Our target is an LXG domain-containing protein from Secundilactobacillus, or possibly just one domain of it. The site is a mostly helical surface, where acidic side chains sit beside a hydrophobic patch.

Here is the target: MKPNNMASYLPVLTQIIENTDKTGGEMNADFEQLRQAIDQDQVAGLGTETLTTIKATFQKGTDTYTQNLNQLQQASVPVRILGKHKQLVSAYRNYAEACQAMVNAIDPEQQTVDVEAFDTSEHEQENMMEKVTNAAQRIMATVM

And here is our starting binder, an antibody Fv: VH: EVKLLESGPGLVQPSQTLSLTCTVSGFRLSYVGISWVRQPPGKGLEWIAAISNDGDTEYNSALKSRLSINRDTSKSQVFLKMNSLQTEDTAIYFCTRSVLFMGLKYWGPGTMVTVSS VL: DIQMTQSPPSLSASLGDKVTITCQASQDVVFYLAWYQQKPGKAPRQLIRYTSELSLGTPSRFSGSGSGRDFSFSISNVASEDIASYYCLQYREGFTFGAGTKLEIK

Folding the sequences together gives this model.
Amino acid sequence: MKPNNMASYLPVLTQIIENTDKTGGEMNADFEQLRQAIDQDQVAGLGTETLTTIKATFQKGTDTYTQNLNQLQQASVPVRILGKHKQLVSAYRNYAEACQAMVNAIDPEQQTVDVEAFDTSEHEQENMMEKVTNAAQRIMATVM
Amino acid sequence: EVKLLESGPGLVQPSQTLSLTCTVSGFRLSYVGISWVRQPPGKGLEWIAAISNDGDTEYNSALKSRLSINRDTSKSQVFLKMNSLQTEDTAIYFCTRSVLFMGLKYWGPGTMVTVSS
Amino acid sequence: DIQMTQSPPSLSASLGDKVTITCQASQDVVFYLAWYQQKPGKAPRQLIRYTSELSLGTPSRFSGSGSGRDFSFSISNVASEDIASYYCLQYREGFTFGAGTKLEIK
Repeated sequence: MKPNNMASYLPVLTQIIENTDKTGGEMNADFEQLRQAIDQDQVAGLGTETLTTIKATFQKGTDTYTQNLNQLQQASVPVRILGKHKQLVSAYRNYAEACQAMVNAIDPEQQTVDVEAFDTSEHEQENMMEKVTNAAQRIMATVM
Repeated sequence: EVKLLESGPGLVQPSQTLSLTCTVSGFRLSYVGISWVRQPPGKGLEWIAAISNDGDTEYNSALKSRLSINRDTSKSQVFLKMNSLQTEDTAIYFCTRSVLFMGLKYWGPGTMVTVSS
Repeated sequence: DIQMTQSPPSLSASLGDKVTITCQASQDVVFYLAWYQQKPGKAPRQLIRYTSELSLGTPSRFSGSGSGRDFSFSISNVASEDIASYYCLQYREGFTFGAGTKLEIK
């Protein structure tokens, strides 16, 4: 089999999708804790140590998403899906960037969150995850 | 951590409407689809309904006339209604989450529904 | 609607045996076929997705193969913890489970 055929590409795609989902699940408890504090105007009440831990959790997840992006960019891509793959890479890059923006919105030293940046990042993550999903589905529909 | 939890009435009477709720955490409903699957005692698994990440619905053709699936993404909840219950609708009802290309990966523990006069 | 025919409905095996379960789809499902294990009183657990890919945490003695309409699931070196019911699921169009296979140990 040629190294850039669909049989070699599909495991890369499916493993990145599963890893993305797993990584989101690992961060969700910290996200819900911070989201609740933001909604109740009680971010400072969490304290510096808690905010530092949450920011570190989000940074670790974002680093995983960045590694997934690098793997997508380096994948051997069959010619017939090259355009769809580029759409996937673009959506995934935007997702990872939105995740980094959420990390950057958290300031444990000042015990604050830039709420506008946090909310914008949250909405952009949702929009980009939808685009990642749709691009992946289009790739799989072509294989079928 | 992905979690799903079903809640429902337990015991209902024939001809009544079943209302089930699936409360989810560890993911956003706008990203993924949720399905309902039931299992009559001692019998196999039967998929009955799904709602996709964009809100589109799909139903088991044999049950479609009696089913409605909806969601409230702000509350992280998915709702199943089944009209005109019969004793044959007695089952454990599971909510389950699909992952793209991977089928129904995450499952709740299920809730027992007994339809008895 | 896609129908799934799963065989056999029950199996009896000795420890260390290899067992095989089959599913046949009424229509082409390409590779969109998963296998589930269910123990009494528990939710199903996915063992295999996309015909042959082991789900995270699935022991390597489980395997799946096939394509199109004909699929097989095997357990090599059957162990006592494998006592369960097993189901295939097609997920190309909607979701359809096979009727299930109950595995017992002699």

Every structure and binding outcome here is a computational estimate, and none has been measured. Antibody residues carry H: or L: for the heavy or light chain, numbered sequentially along each, and target residues have no prefix.

At the start, CDR-H3 lays hydrophobic side chains against the helices, and basic residues pair with Glu18 and Asp21. CDR-H1 reaches Glu126, while the light chain covers Met140 and Met144. This design is our first lead, and each variant is built on the best so far.

We begin with H:Arg97 to Ser and H:Phe101 to Trp, a pair predicted to underperform the current lead. In the lead, these CDR-H3 residues supply a salt bridge to Asp21 and packing against Leu13, Thr14, Ala136 and Met140. The variant has no reliable pose, so the lost charge and the larger ring are both only suspects.

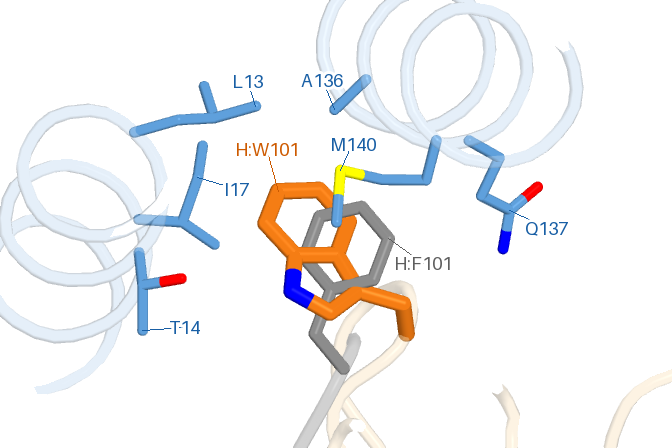
H:Phe101 to Trp near Thr14, Ala136 and Met140, with the old side chain gray, the new one orange and target residues blue. These views use one predicted model apiece and draw its polar contacts as dashes; some don't hold up in repeat predictions, and the text doesn't count them.

H:Lys105 to Arg likely disfavors complex formation, according to the prediction. This CDR-H3 lysine forms a salt bridge with Glu18. Arginine keeps the charge, yet the complex cannot be modelled with confidence, which suggests that side-chain shape matters too.

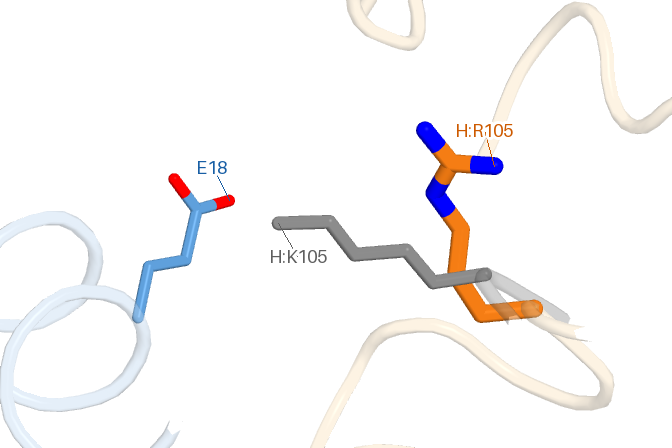
H:Lys105 to Arg beside Glu18.

Next we evaluate H:Arg97 to Asn with L:Leu56 to Glu, which hurts predicted binding. Asparagine cannot keep the salt bridge to Asp21, and the CDR-L2 mutation puts an acid where leucine grazes Glu18 and Lys22. Both may suit an acidic surface poorly, though we have no trustworthy pose to check.

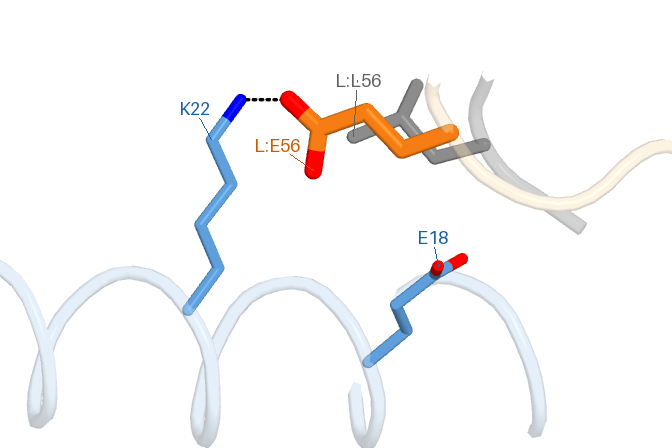
L:Leu56 to Glu near Glu18 and Lys22.

Now, when it comes to H:Tyr31 to Thr, H:Arg97 to Ser and L:Arg49 to Ser, predicted binding gets worse. In the lead, the CDR-H1 tyrosine rests on Gln125, Glu126 and Met129, H:Arg97 pairs with Asp21, and framework residue L:Arg49 pairs with Glu18. Small neutral replacements probably give up much of this, although their placement is uncertain.

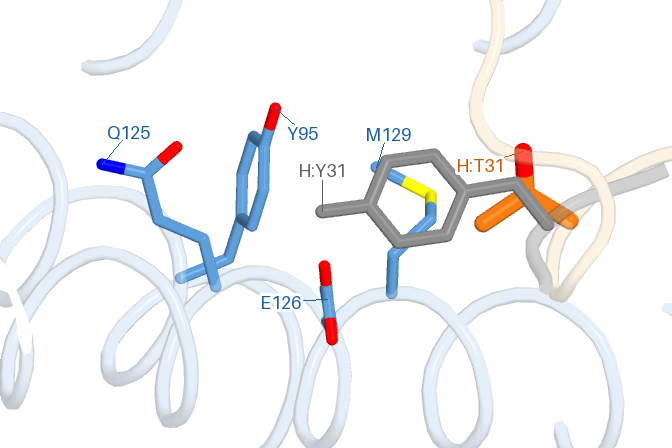
H:Tyr31 to Thr, laid onto the lead's pose, near Gln125, Glu126 and Met129.

We try H:Tyr106 to Arg with L:Arg49 to Gln, and binding drops, per the model. The CDR-H3 tyrosine hydrogen-bonds to Asp21, and the light-chain arginine bridges to Glu18. No convincing pose emerges, so adding a positive charge in one place apparently does not make up for what is removed.

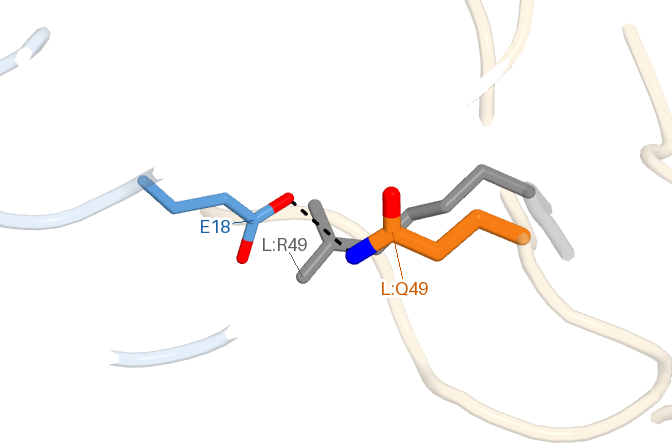
L:Arg49 to Gln beside Glu18.

The H:Met102 to Ile variant, set against the current lead, is predicted to be a far stronger binder. Methionine at this CDR-H3 position touches Thr14 and Glu18, while isoleucine keeps only Glu18. Elsewhere, H:Arg28 gains a salt bridge to Glu32, H:Tyr31 gains a hydrogen bond to Glu126, and H:Val99 settles against Asp21, as contacts with Gln125, Met129 and Leu13 are lost.

Perhaps the shorter, branched side chain stiffens the loop and lets the heavy chain seat better. We carry this mutation forward.

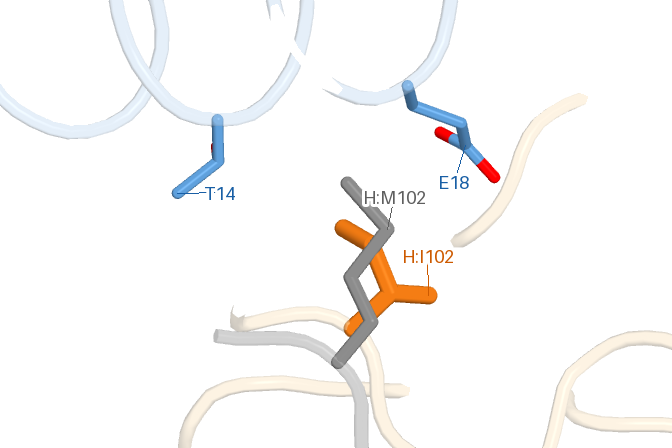
H:Met102 to Ile near Thr14 and Glu18.

Together, H:Gly26 to Gln, H:Phe27 to Arg and H:Tyr106 to His are predicted to underperform the current lead by a wide margin. In CDR-H1, slight contacts give way to glutamine packing against Asn28 and arginine pairing with Glu122. But histidine loses the hydrogen bond to Asp21, the pose shifts, and the recently gained bonds to Glu32 and Glu126 disappear. The new contacts seem not to repay those losses.

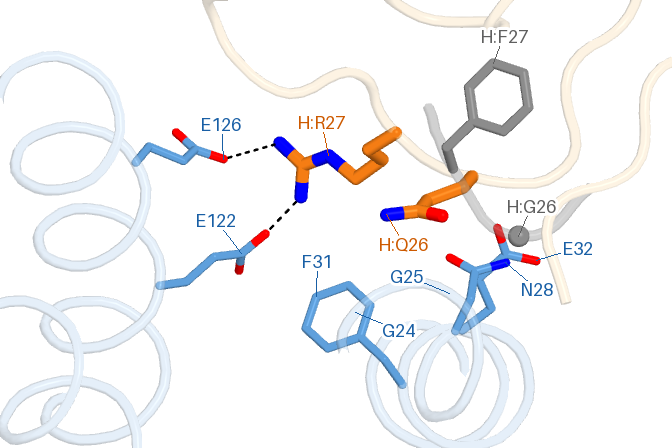
H:Gly26 to Gln and H:Phe27 to Arg near Asn28, Glu32 and Glu122.

Combining H:Tyr31 to Asn, H:Val99 to Lys and H:Lys105 to Asn is expected to strongly disfavor complex formation. The original residues engage Glu126, Asp21 and Glu18, respectively. With all of them changed and no dependable pose, we cannot apportion the blame.

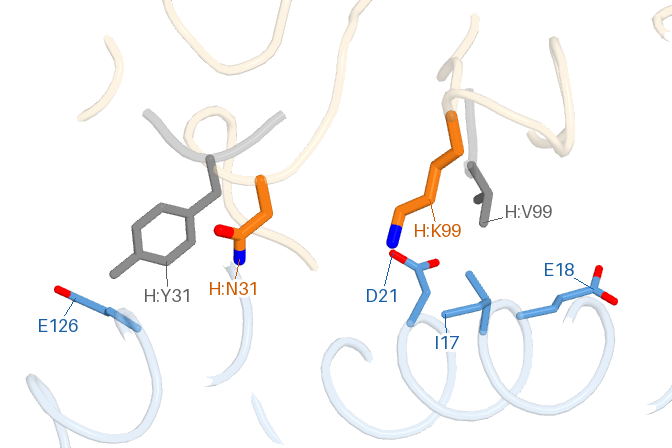
H:Tyr31 to Asn and H:Val99 to Lys, laid onto the lead's pose, near Glu18, Asp21 and Glu126.

We then evaluate L:Val30 to Asn with L:Glu53 to Gln, which helps predicted binding. In CDR-L1, asparagine keeps valine's contact with Met144 and adds a hydrogen bond to the Val143 backbone. In CDR-L2, glutamine still touches Pro11 and bonds to Thr14, but lets go of Gln15. The gain could come from the backbone bond, from less negative charge facing an acidic target, or both. Both mutations join the lead.

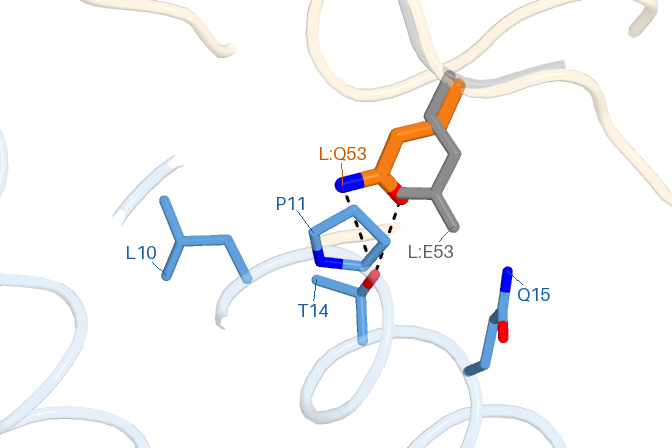
L:Glu53 to Gln near Pro11, Thr14 and Gln15.

When it comes to H:Val32 to Tyr, modelled binding gets much worse. This CDR-H1 valine has no stable contact with the target, and the variant cannot be placed reliably. A bulky ring might distort the loop, but the contacts do not tell us.

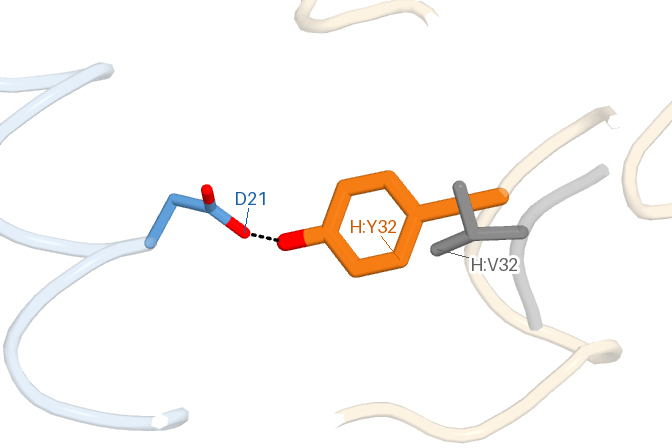
H:Val32 to Tyr, shown with Asp21.

We try L:Leu54 to Arg, and binding drops sharply in the model. The leucine lies in CDR-L2 without consistently touching the target, and the variant's pose is unresolved, so the contacts offer no explanation.

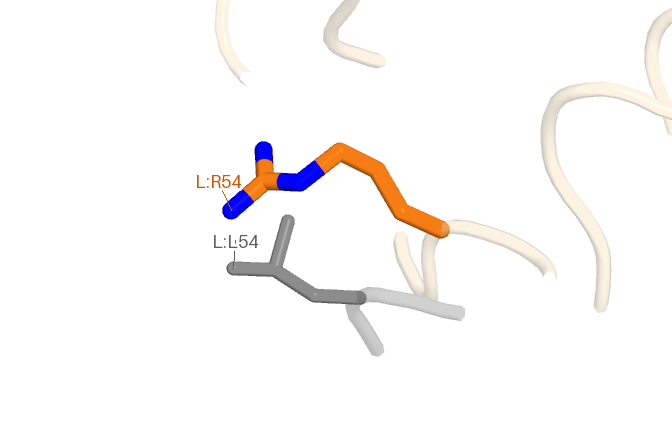
L:Leu54 to Arg, with no target residue close enough to draw.

Next door, the L:Ser55 to Pro variant is computed to be a far weaker binder than the current lead. Again there is no lasting contact to lose and no credible new pose. Proline restricts the backbone and removes its amide hydrogen, so it may reshape CDR-L2.

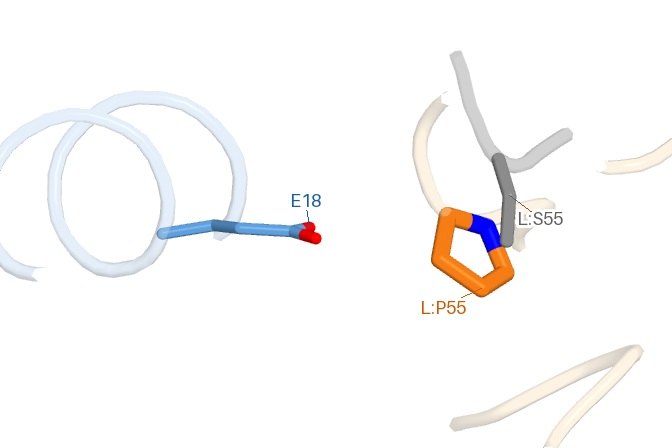
L:Ser55 to Pro, shown with Glu18.

The set of H:Ser52 to Asp, H:Asn53 to Lys and L:Phe31 to Tyr is predicted to outperform the current lead. Neither CDR-H2 position holds a steady contact before or after. In CDR-L1, tyrosine keeps phenylalanine's contact with Val143 but loses Met144, while L:Gln53 gains packing against Thr14. These small changes do not clearly explain the gain or single out a mutation. All three go forward.

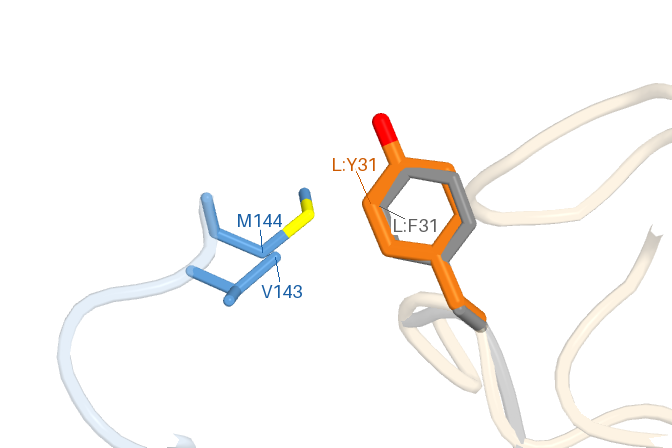
L:Phe31 to Tyr near Val143 and Met144.

H:Arg97 to Met with H:Phe101 to Trp is expected to heavily disfavor complex formation. Methionine offers length but no charge for Asp21. Tryptophan may overfill the space that phenylalanine occupies among Thr14, Ile17, Ala136, Gln137 and Met140. The pose is uncertain, and neither mutation is tested alone.

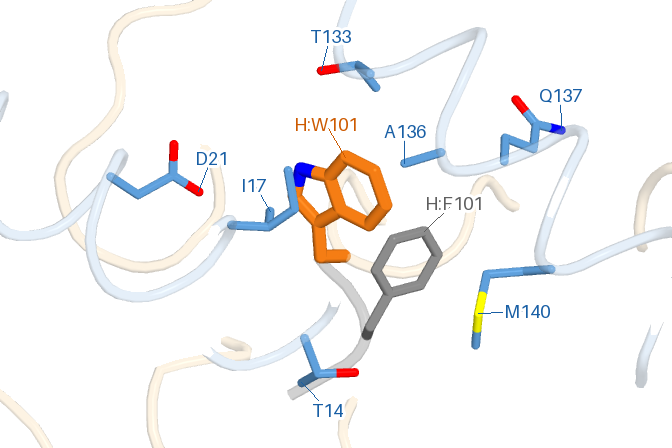
H:Phe101 to Trp among Thr14, Ile17, Ala136, Gln137 and Met140.

We evaluate H:Phe101 to Tyr with L:Tyr50 to Phe, which hurts computed binding. The heavy-chain ring, now carrying a hydroxyl, keeps only Ile17 and Met140. The CDR-L2 ring holds Met140 and adds Met144, but CDR-L1 loses Val143 and H:Leu100 loses Gln137. A polar tip may fit poorly in the largely nonpolar patch, though either mutation could be responsible.

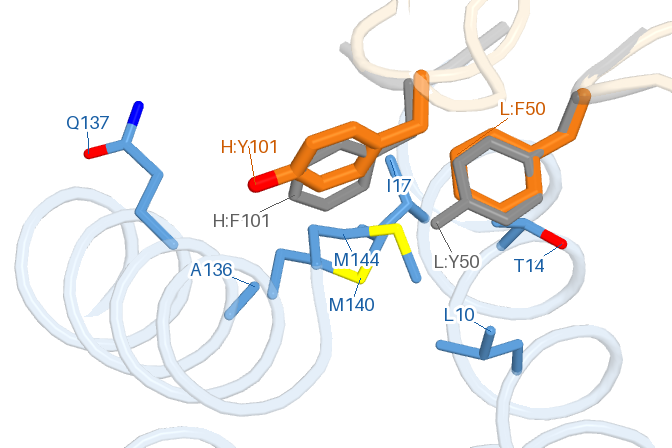
H:Phe101 to Tyr and L:Tyr50 to Phe near Ile17, Met140 and Met144.

Now, with H:Gly26 to Arg, L:Asp28 to Glu and L:Arg49 to Tyr, predicted binding gets far worse. The new arginine makes a backbone hydrogen bond to Asn28, which glycine only brushes, and the CDR-L1 position loses its faint touch on Met144. Tyrosine hydrogen-bonds to Thr14 and Glu18, but the salt bridge is gone, as are the backbone bonds to Gly25 and Val143 elsewhere. Neutral hydrogen bonds may be a poor substitute for that charge pair.

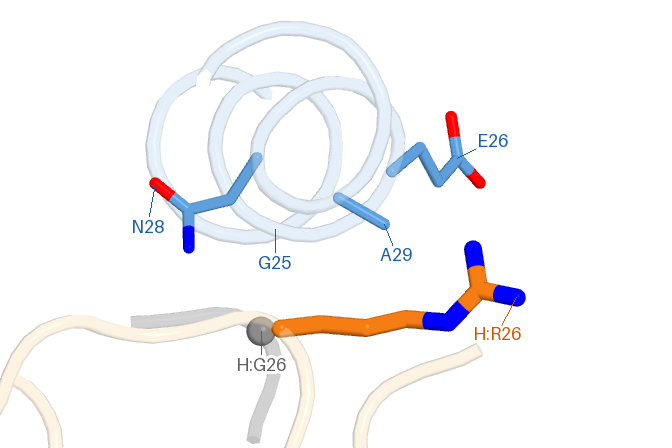
H:Gly26 to Arg near Gly25 and Asn28.

So our best design combines H:Ser52 to Asp, H:Asn53 to Lys, H:Met102 to Ile, L:Val30 to Asn, L:Phe31 to Tyr and L:Glu53 to Gln. It has a confidently modelled interface and is predicted to bind far better than the start.

Here is its sequence: VH: EVKLLESGPGLVQPSQTLSLTCTVSGFRLSYVGISWVRQPPGKGLEWIAAIDKDGDTEYNSALKSRLSINRDTSKSQVFLKMNSLQTEDTAIYFCTRSVLFIGLKYWGPGTMVTVSS VL: DIQMTQSPPSLSASLGDKVTITCQASQDVNYYLAWYQQKPGKAPRQLIRYTSQLSLGTPSRFSGSGSGRDFSFSISNVASEDIASYYCLQYREGFTFGAGTKLEIK

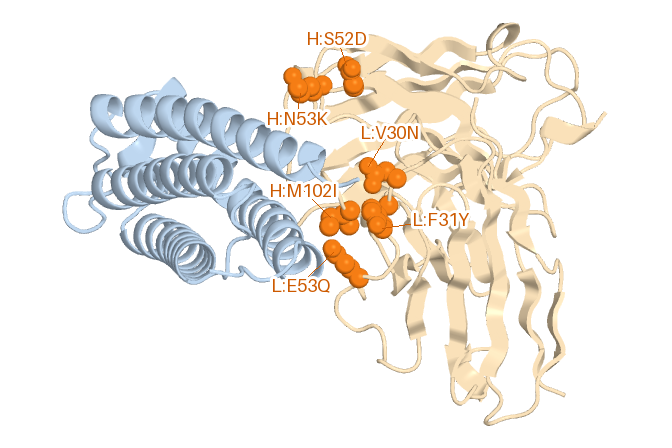
The whole final complex, with the target pale blue, the binder pale orange and side chains that differ from the start as orange spheres.

What does this target want, then? At the acidic center, the predictions favor keeping H:Arg97 on Asp21, supported by a hydrogen bond from H:Tyr106, and H:Lys105 and L:Arg49 on Glu18. Beside them, they favor a plain aromatic ring at H:Phe101 and a compact, branched side chain at H:Ile102, the only improvement traced to a single mutation. Around the edges, the favored design has H:Arg28 pairing with Glu32 and Glu122, H:Tyr31 bonding to Glu126, and the neutral amides L:Asn30 and L:Gln53 bonding to the Val143 backbone and Thr14.

The predictions argue against removing the central positive charges or enlarging H:Phe101, although that evidence comes from combined mutations. They also disfavor arginine in place of H:Lys105, tyrosine for H:Val32, arginine for L:Leu54 and proline for L:Ser55. A residue can matter to predicted binding even when it has no steady contact with the target.